# Editing a minibinder against an Absicoccus winged helix-turn-helix regulator

A tryptophan, set in a loop just after a pair of glycines, is the landmark of this site on a winged helix-turn-helix transcriptional regulator from Absicoccus. Beside it runs a helix bearing leucines, valines and glutamines.

Target sequence: MVVHMRTIQRINQINDEINCLYHAASTKMGLADSEMMILYLLHDHEKLSQSDIIQRTGMTKQTVNSAIRRMEKGGWIHLGKRTQHRRIISLTLLGKQVLQQVLGPFIQAEEKIFDDWSQEEINLFLKLNCRYRDQLRHIVDHLSSERR

Starting minibinder, 94 residues: SRISDAEVEEAIDFVRKNISSLTDIQKKAILEILKKKAEQTKSLLAVLRYGAVGLAVFLGKPVEELTEEEINDLALKDPEAREFLDFFRGLANR

The predicted pose of the binder on its target:
């Protein structure tokens, strides 16, 4: 018997499988999911505040703070002095080695996924994901307006 | 001869708390613990971390303050440090 799935159910199944693959990758690299996400972000952005990490990753403040404390204790990051209301996070020499030698090969392999895609396919994939994100944002925004 | 997870973590914590006051005997003991534990593990993260702690011991500076220039200079001037670096680089590349 074939089960008919709604489009959202099919998308959610794919997303769940993708998330499981990223978790498997972090486990094999010996990284917590939050640590992998922060290192990945520091690969793309040399210096970030804790608030930048929260906003860009969507992790809770508690999750980010816990990961930052572990990474600082492990010697991977340096916490700069608080200026105004921000504290800048940057990689130590050890943190750069972890990024380059542990996460770096995964990032390089991940980008190669698209080597067999046409530019048209990549552009369409990005366009459709942006449209979905924007429509979902619209739905979420209207949820908050109904709270009384 | 085996180094437990608890023993290496104790040594690393001791280094962190006492980096400016380690005696020569303490430095040698700590470096030996790091080397033995690094040989026992297949974790690249662990090898990188133990190597960094050992360099901190050699330089008398916290791990987060290490620079590439200091490490290169150390390797040129200190045969024991150079041997330590070669050992850990070999483990990281296996």
């Amino acid at each position: 018997m074939v089960v008919h799935m709604r489009t959202i159910q099919r998308i959610n199944q794919i997303n769940d499988e993708i998330n499981c693959l990223y978790h498997a990758a972090s486990t094999k690299m010996g990284l917590a999911d939050s640590e992998m996400m922060i290192l990945y972000l520091l690969h793309d952005h040399e210096k970030l505040s804790q608030s930048d990490i929260i906003q860009r990753t969507g992790m809770t403040k508690q999750t980010v703070n816990s990961a930052i404390r572990r990474m600082e204790k492990g010697g991977w990051i340096h916490l700069g002095k608080r200026t105004q209301h921000r504290r800048i996070i940057s990689l130590t020499l050890l943190g750069k080695q972890v990024l380059q030698q542990v996460l770096g090969p995964f990032i390089q392999a991940e980008e190669k996924i698209f080597d067999d895609w046409s530019q048209e396919e990549i552009n369409l994939f990005l366009k459709l994901n942006c449209r979905y994100r924007d429509q979902l944002r619209h739905i979420v925004d209207h949820l908050s307006s109904e709270r009384r | 001869s085996r180094i437990s997870d608890a023993e290496v973590e104790e040594a690393i914590d001791f280094v962190r708390k006492n980096i400016s006051s380690l005696t020569d005997i303490q430095k040698k003991a700590i470096l030996e613990i790091l080397k033995k534990k690094a040989e026992q593990t297949k974790s690249l993260l662990a090898v990188l971390r133990y190597g960094a702690v050992g360099l901190a011991v050699f330089l008398g500076k916290p791990v987060e303050e290490l620079t590439e220039e200091e490490i290169n200079d150390l390797a040129l001037k200190d045969p024991e440090a150079r041997e330590f670096l070669d050992f850990f680089r070999g483990l990281a590349n296996r």

The binder's third helix supplies most of the initial interface through Leu44, Leu45, Leu48 and Ala52, with Val63 reaching in from a loop. Each mutant carries one edit and is compared with the parent, the best design so far. All structures and outcomes here are computed, and none has been confirmed by experiment.

## E64D

Glu64, in a binder loop, grazes the target's His78 and Thr92. Shortening it to aspartate is predicted to be deleterious. The mutant has no reliable pose, so its contacts cannot be read. Perhaps a charge held closer to the backbone is harder to accommodate.

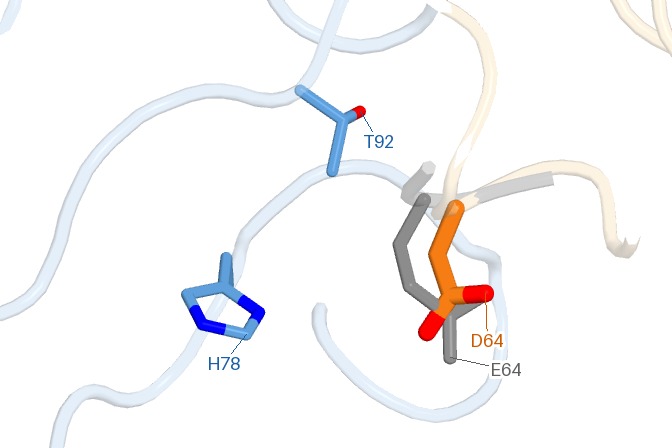
E64D near the target's His78 and Thr92, with the old side chain in gray, the new one in orange and target residues in blue. Only one of the repeated predictions is pictured each time, with dashes for its possible hydrogen bonds; some don't hold up in repeat predictions, and the text doesn't count them.

## L48F

The binder's Leu48, on helix 3, rests against the target's Gln97, Val98 and Gln101. With phenylalanine here, the mutant underperforms in silico. It cannot be placed on the target with confidence, and a rigid ring may simply be the wrong shape for this surface.

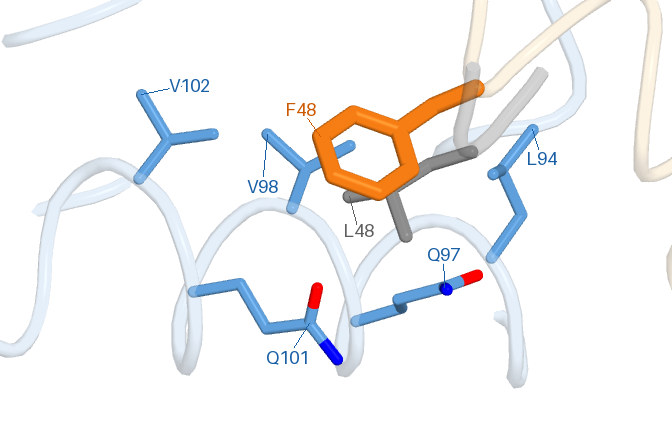
L48F with the target's Leu94, Gln97, Val98, Gln101 and Val102.

## E64S

Serine replaces the binder's Glu64, the loop residue in light contact with the target's His78 and Thr92. This mutant comes out ahead in the prediction and becomes the parent. Ser64 keeps both light contacts and also brushes the target's Gly75. Since aspartate is shorter too, length alone is an unlikely explanation, and a small, uncharged polar group seems to suit this edge.

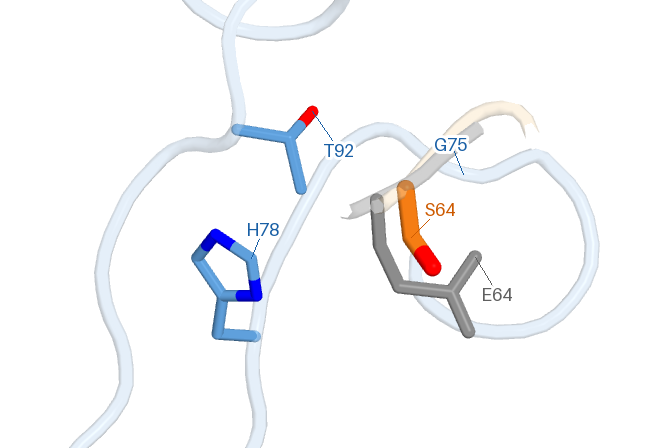
E64S beside the target's Gly75, His78 and Thr92.

## A92Q

Ala92, on binder helix 5, only just reaches the target's Gln101. Glutamine is favored by the calculation and is carried forward with Ser64. Its contact with Gln101 is still faint, but elsewhere the binder's Arg16, on helix 1, now lies against the target's Lys73. The gain may reflect a small shift in seating, although that pairing brings like charges together.

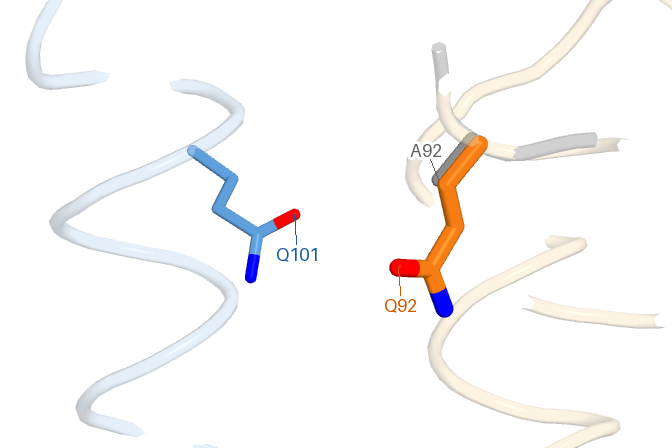
A92Q next to the target's Gln101.

## D73E

The binder's Asp73, on helix 4, has no persistent contact with the target. Lengthening it to glutamate gives a mutant that is inferior by the score. Glu73 makes no lasting contact either, yet the binder's Arg16 leaves the target's Lys73, and its Leu45 loses the target's Gly30. The effect is presumably indirect, passing through the binder's own structure.

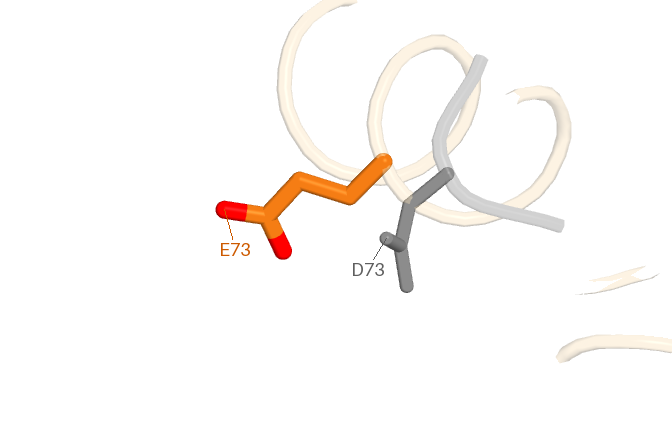
D73E, with no target residue near enough to draw.

## V63I

From its loop, the binder's Val63 leans on the target's Leu94. Isoleucine adds just one carbon, and the mutant comes out far behind in the prediction. Ile63 still meets Leu94, while the binder's Arg16 no longer rests on the target's Lys73. The loop may have little room for anything larger than valine.

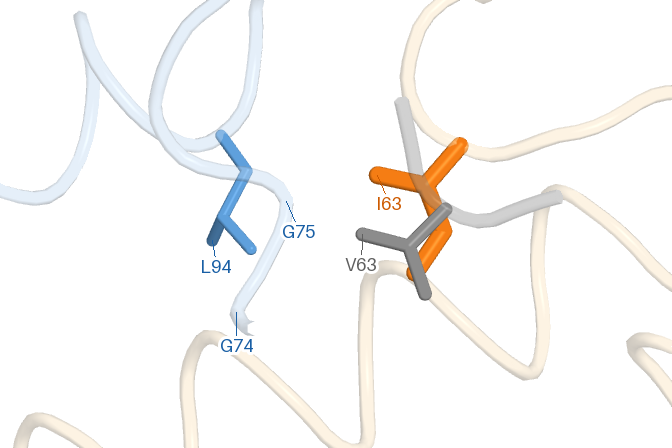
V63I with the target's Gly74, Gly75 and Leu94.

## L74A

Leu74, on binder helix 4, makes no regular contact with the target. Trimming it to alanine is predicted to be beneficial, so the parent now carries E64S, A92Q and L74A. Ala74 is also clear of the interface, and the contacts do not explain the gain. Alanine's preference for helices could contribute, but that is conjecture.

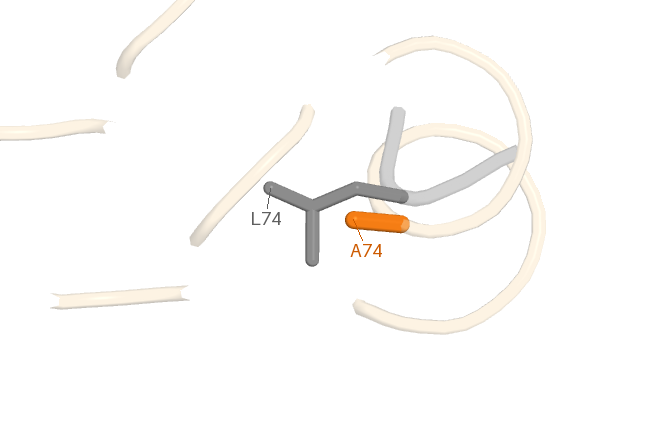
L74A, with no target residue within drawing range.

## A52G

The methyl group of the binder's Ala52, on helix 3, sits against the target's Leu94. Glycine is strongly disfavored by the calculation. That contact disappears with the side chain, and glycine also tends to loosen a helix. Either cost could matter in the helix that carries most of the interface.

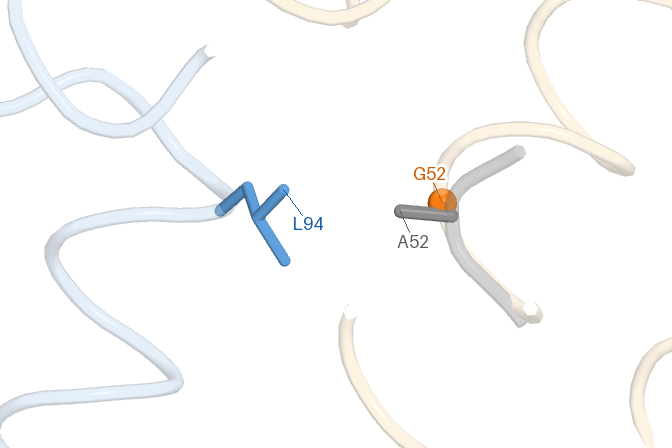
A52G opposite the target's Leu94.

## E68I

In the parent, Glu68 on binder helix 4 lies against the target's Leu93. The isoleucine mutant is markedly inferior by the score. Although more hydrophobic, Ile68 only skims Leu93. Glutamate can probably lay its methylenes on the leucine while keeping its charge in water, a reach that the shorter, beta-branched side chain lacks.

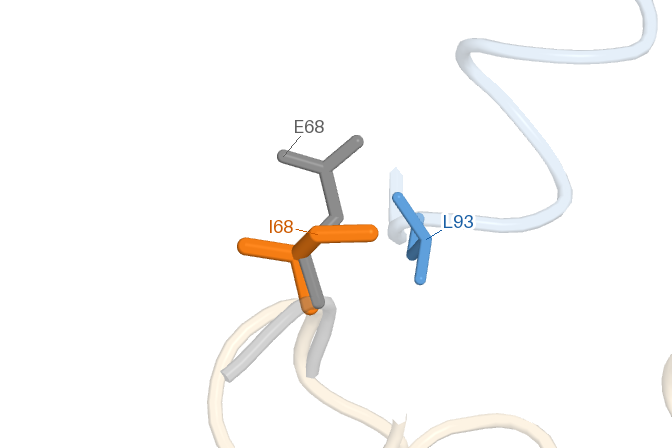
E68I beside the target's Leu93.

## L48M

Methionine takes the place of the binder's Leu48, which covers the target's Gln97, Val98 and Gln101. The mutant underperforms badly in silico. Met48 touches the same residues, but the binder's neighboring Leu44 loses the target's Gln101. Taken with the phenylalanine result, this suggests that leucine's particular shape matters beyond its hydrophobicity.

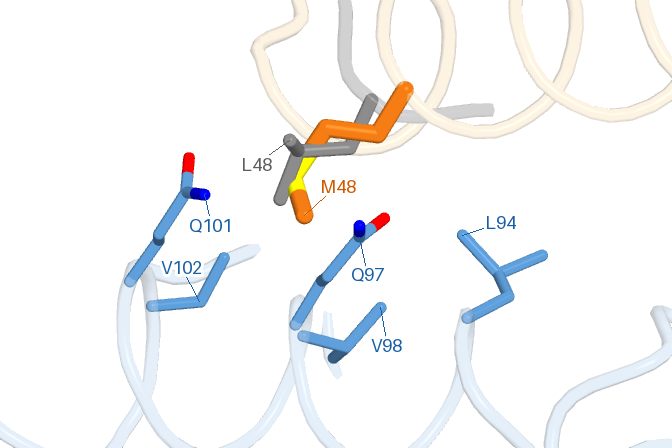
L48M with the target's Leu94, Gln97, Val98, Gln101 and Val102.

## A52M

The binder's Ala52, which contacts the target's Leu94, grows to methionine. The edit is predicted to be neutral, and the parent keeps alanine. Met52 holds on to Leu94 and extends to the target's Leu93. There appears to be room for a longer side chain, but a methyl group may already provide what this position needs.

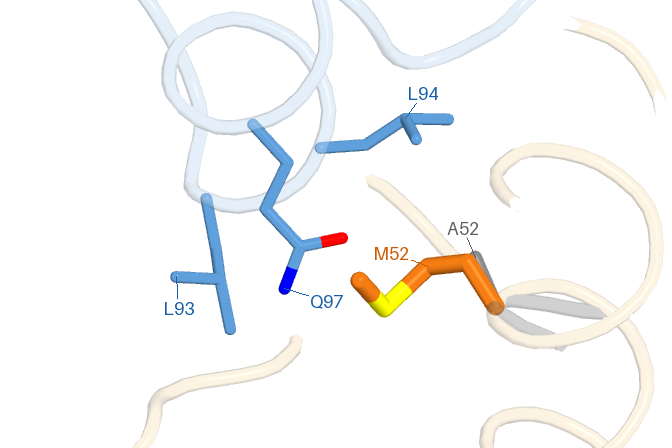
A52M with the target's Leu93, Leu94 and Gln97.

## V63R

Arginine replaces the binder's Val63, the loop residue resting on the target's Leu94. By the score, this mutant is far inferior. The binder adopts a different pose, in which Arg63 has no consistent target contact. A long, charged side chain is a poor partner for leucine, and, as with isoleucine, the extra bulk may not fit.

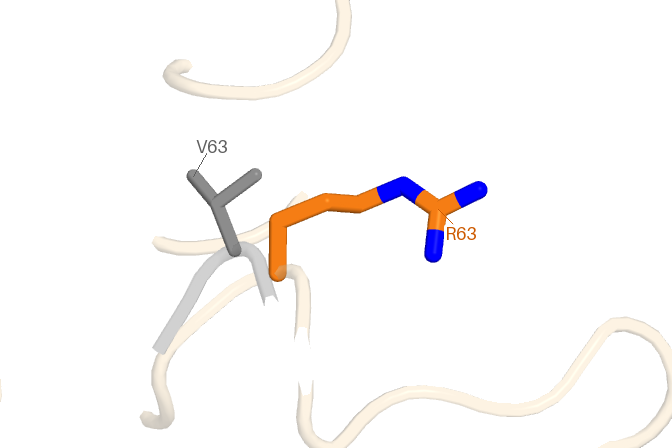
V63R, with the old binder laid onto the new pose and no target residue close enough to draw.

## Q92L

Gln92, on binder helix 5, lightly touches the target's Gln101. Leucine in its place is predicted to be strongly deleterious. Leu92 has no stable target contact, and the packing of the binder's Arg16 on the target's Lys73 is lost. Glutamine leads both alanine and leucine here, so this peripheral position plausibly prefers a polar side chain with some reach.

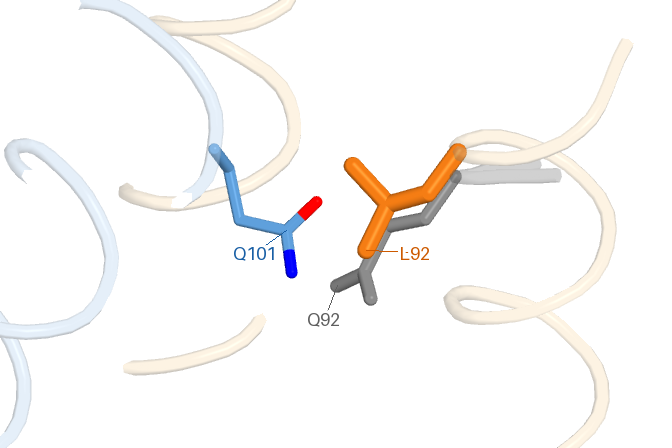
Q92L near the target's Gln101.

## L45I

In the parent, Leu45 on binder helix 3 nestles among the target's Gly30, Leu31, Trp76 and Val98. Its isomer isoleucine comes out behind in the prediction. Ile45 retains Gly30, Leu31 and Trp76 but trades Val98 for Val102, and the binder's Arg16 moves its charge away from the target's Lys73. Easing that repulsion is apparently not enough to offset what is probably a poorer fit in the pocket.

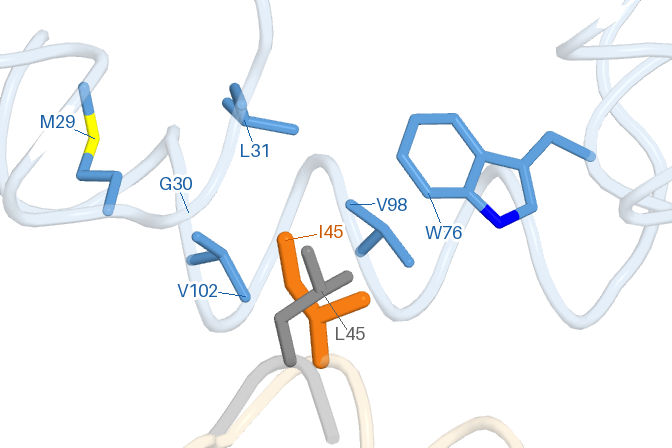
L45I among the target's Met29, Gly30, Leu31, Trp76, Val98 and Val102.

## S64L

The binder's Ser64, which brushes the target's Gly75, His78 and Thr92, becomes leucine. The calculation disfavors this mutant by a wide margin. As with aspartate, no trustworthy pose emerges. Any explanation is tentative, but a bulky nonpolar group may be ill suited to an edge that accepts glutamate and prefers serine.

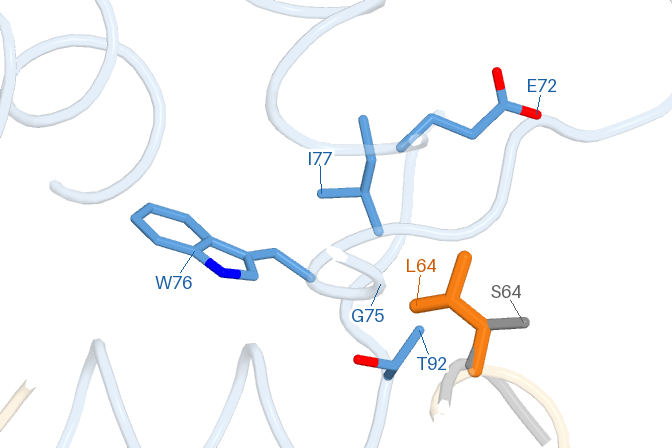
S64L laid onto the parent's pose, with the target's Glu72, Gly75, Trp76, Ile77 and Thr92.

## L45F

Phenylalanine replaces the binder's Leu45 in the pocket formed by the target's Gly30, Leu31, Trp76 and Val98. The mutant underperforms the parent in silico. Phe45 keeps Leu31, Trp76 and Val98 but gives up Gly30. Both this ring and isoleucine lose part of leucine's footprint, which suggests that the pocket selects for shape.

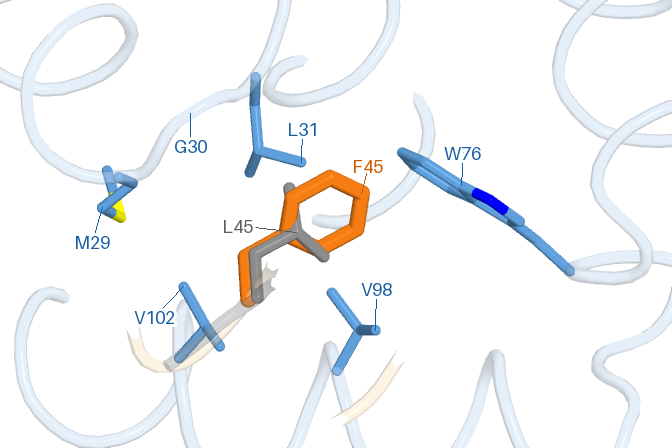
L45F among the target's Met29, Gly30, Leu31, Trp76, Val98 and Val102.

## The best design and what the target wants

The best design combines E64S, A92Q and L74A. It is far superior to the starting design by the score, and its interface is predicted with confidence.

Final sequence: SRISDAEVEEAIDFVRKNISSLTDIQKKAILEILKKKAEQTKSLLAVLRYGAVGLAVFLGKPVSELTEEEINDAALKDPEAREFLDFFRGLQNR

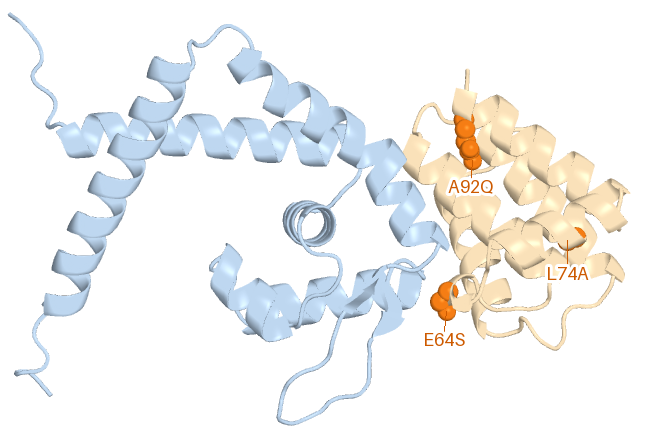
The final complex, with the target in pale blue, the binder in pale orange and the side chains that differ from the start as orange spheres.

The predictions favor an aliphatic core on binder helix 3. Leu45 fills the pocket beside the target's Trp76, Leu48 covers the target's Gln97, Val98 and Gln101, and the unedited Leu44 meets Gln101 and Val102. The target's Leu94 is best served by valine at binder position 63 and a side chain at 52, where alanine suffices and methionine is tolerated.

Around that core, the calculations prefer polar binder residues: serine at 64, glutamine at 92 and glutamate at 68, which lies on the target's Leu93. Away from the interface they favor aspartate at binder position 73 and alanine at 74, for reasons the contacts leave open. The binder's Arg16 rests on the target's Lys73, but no edit tests its contribution directly.

The edits to avoid, on these predictions, are isoleucine or phenylalanine at binder position 45, methionine or phenylalanine at 48, glycine at 52, larger residues at 63, aspartate at 64, and bulky hydrophobic side chains at 64, 68 or 92.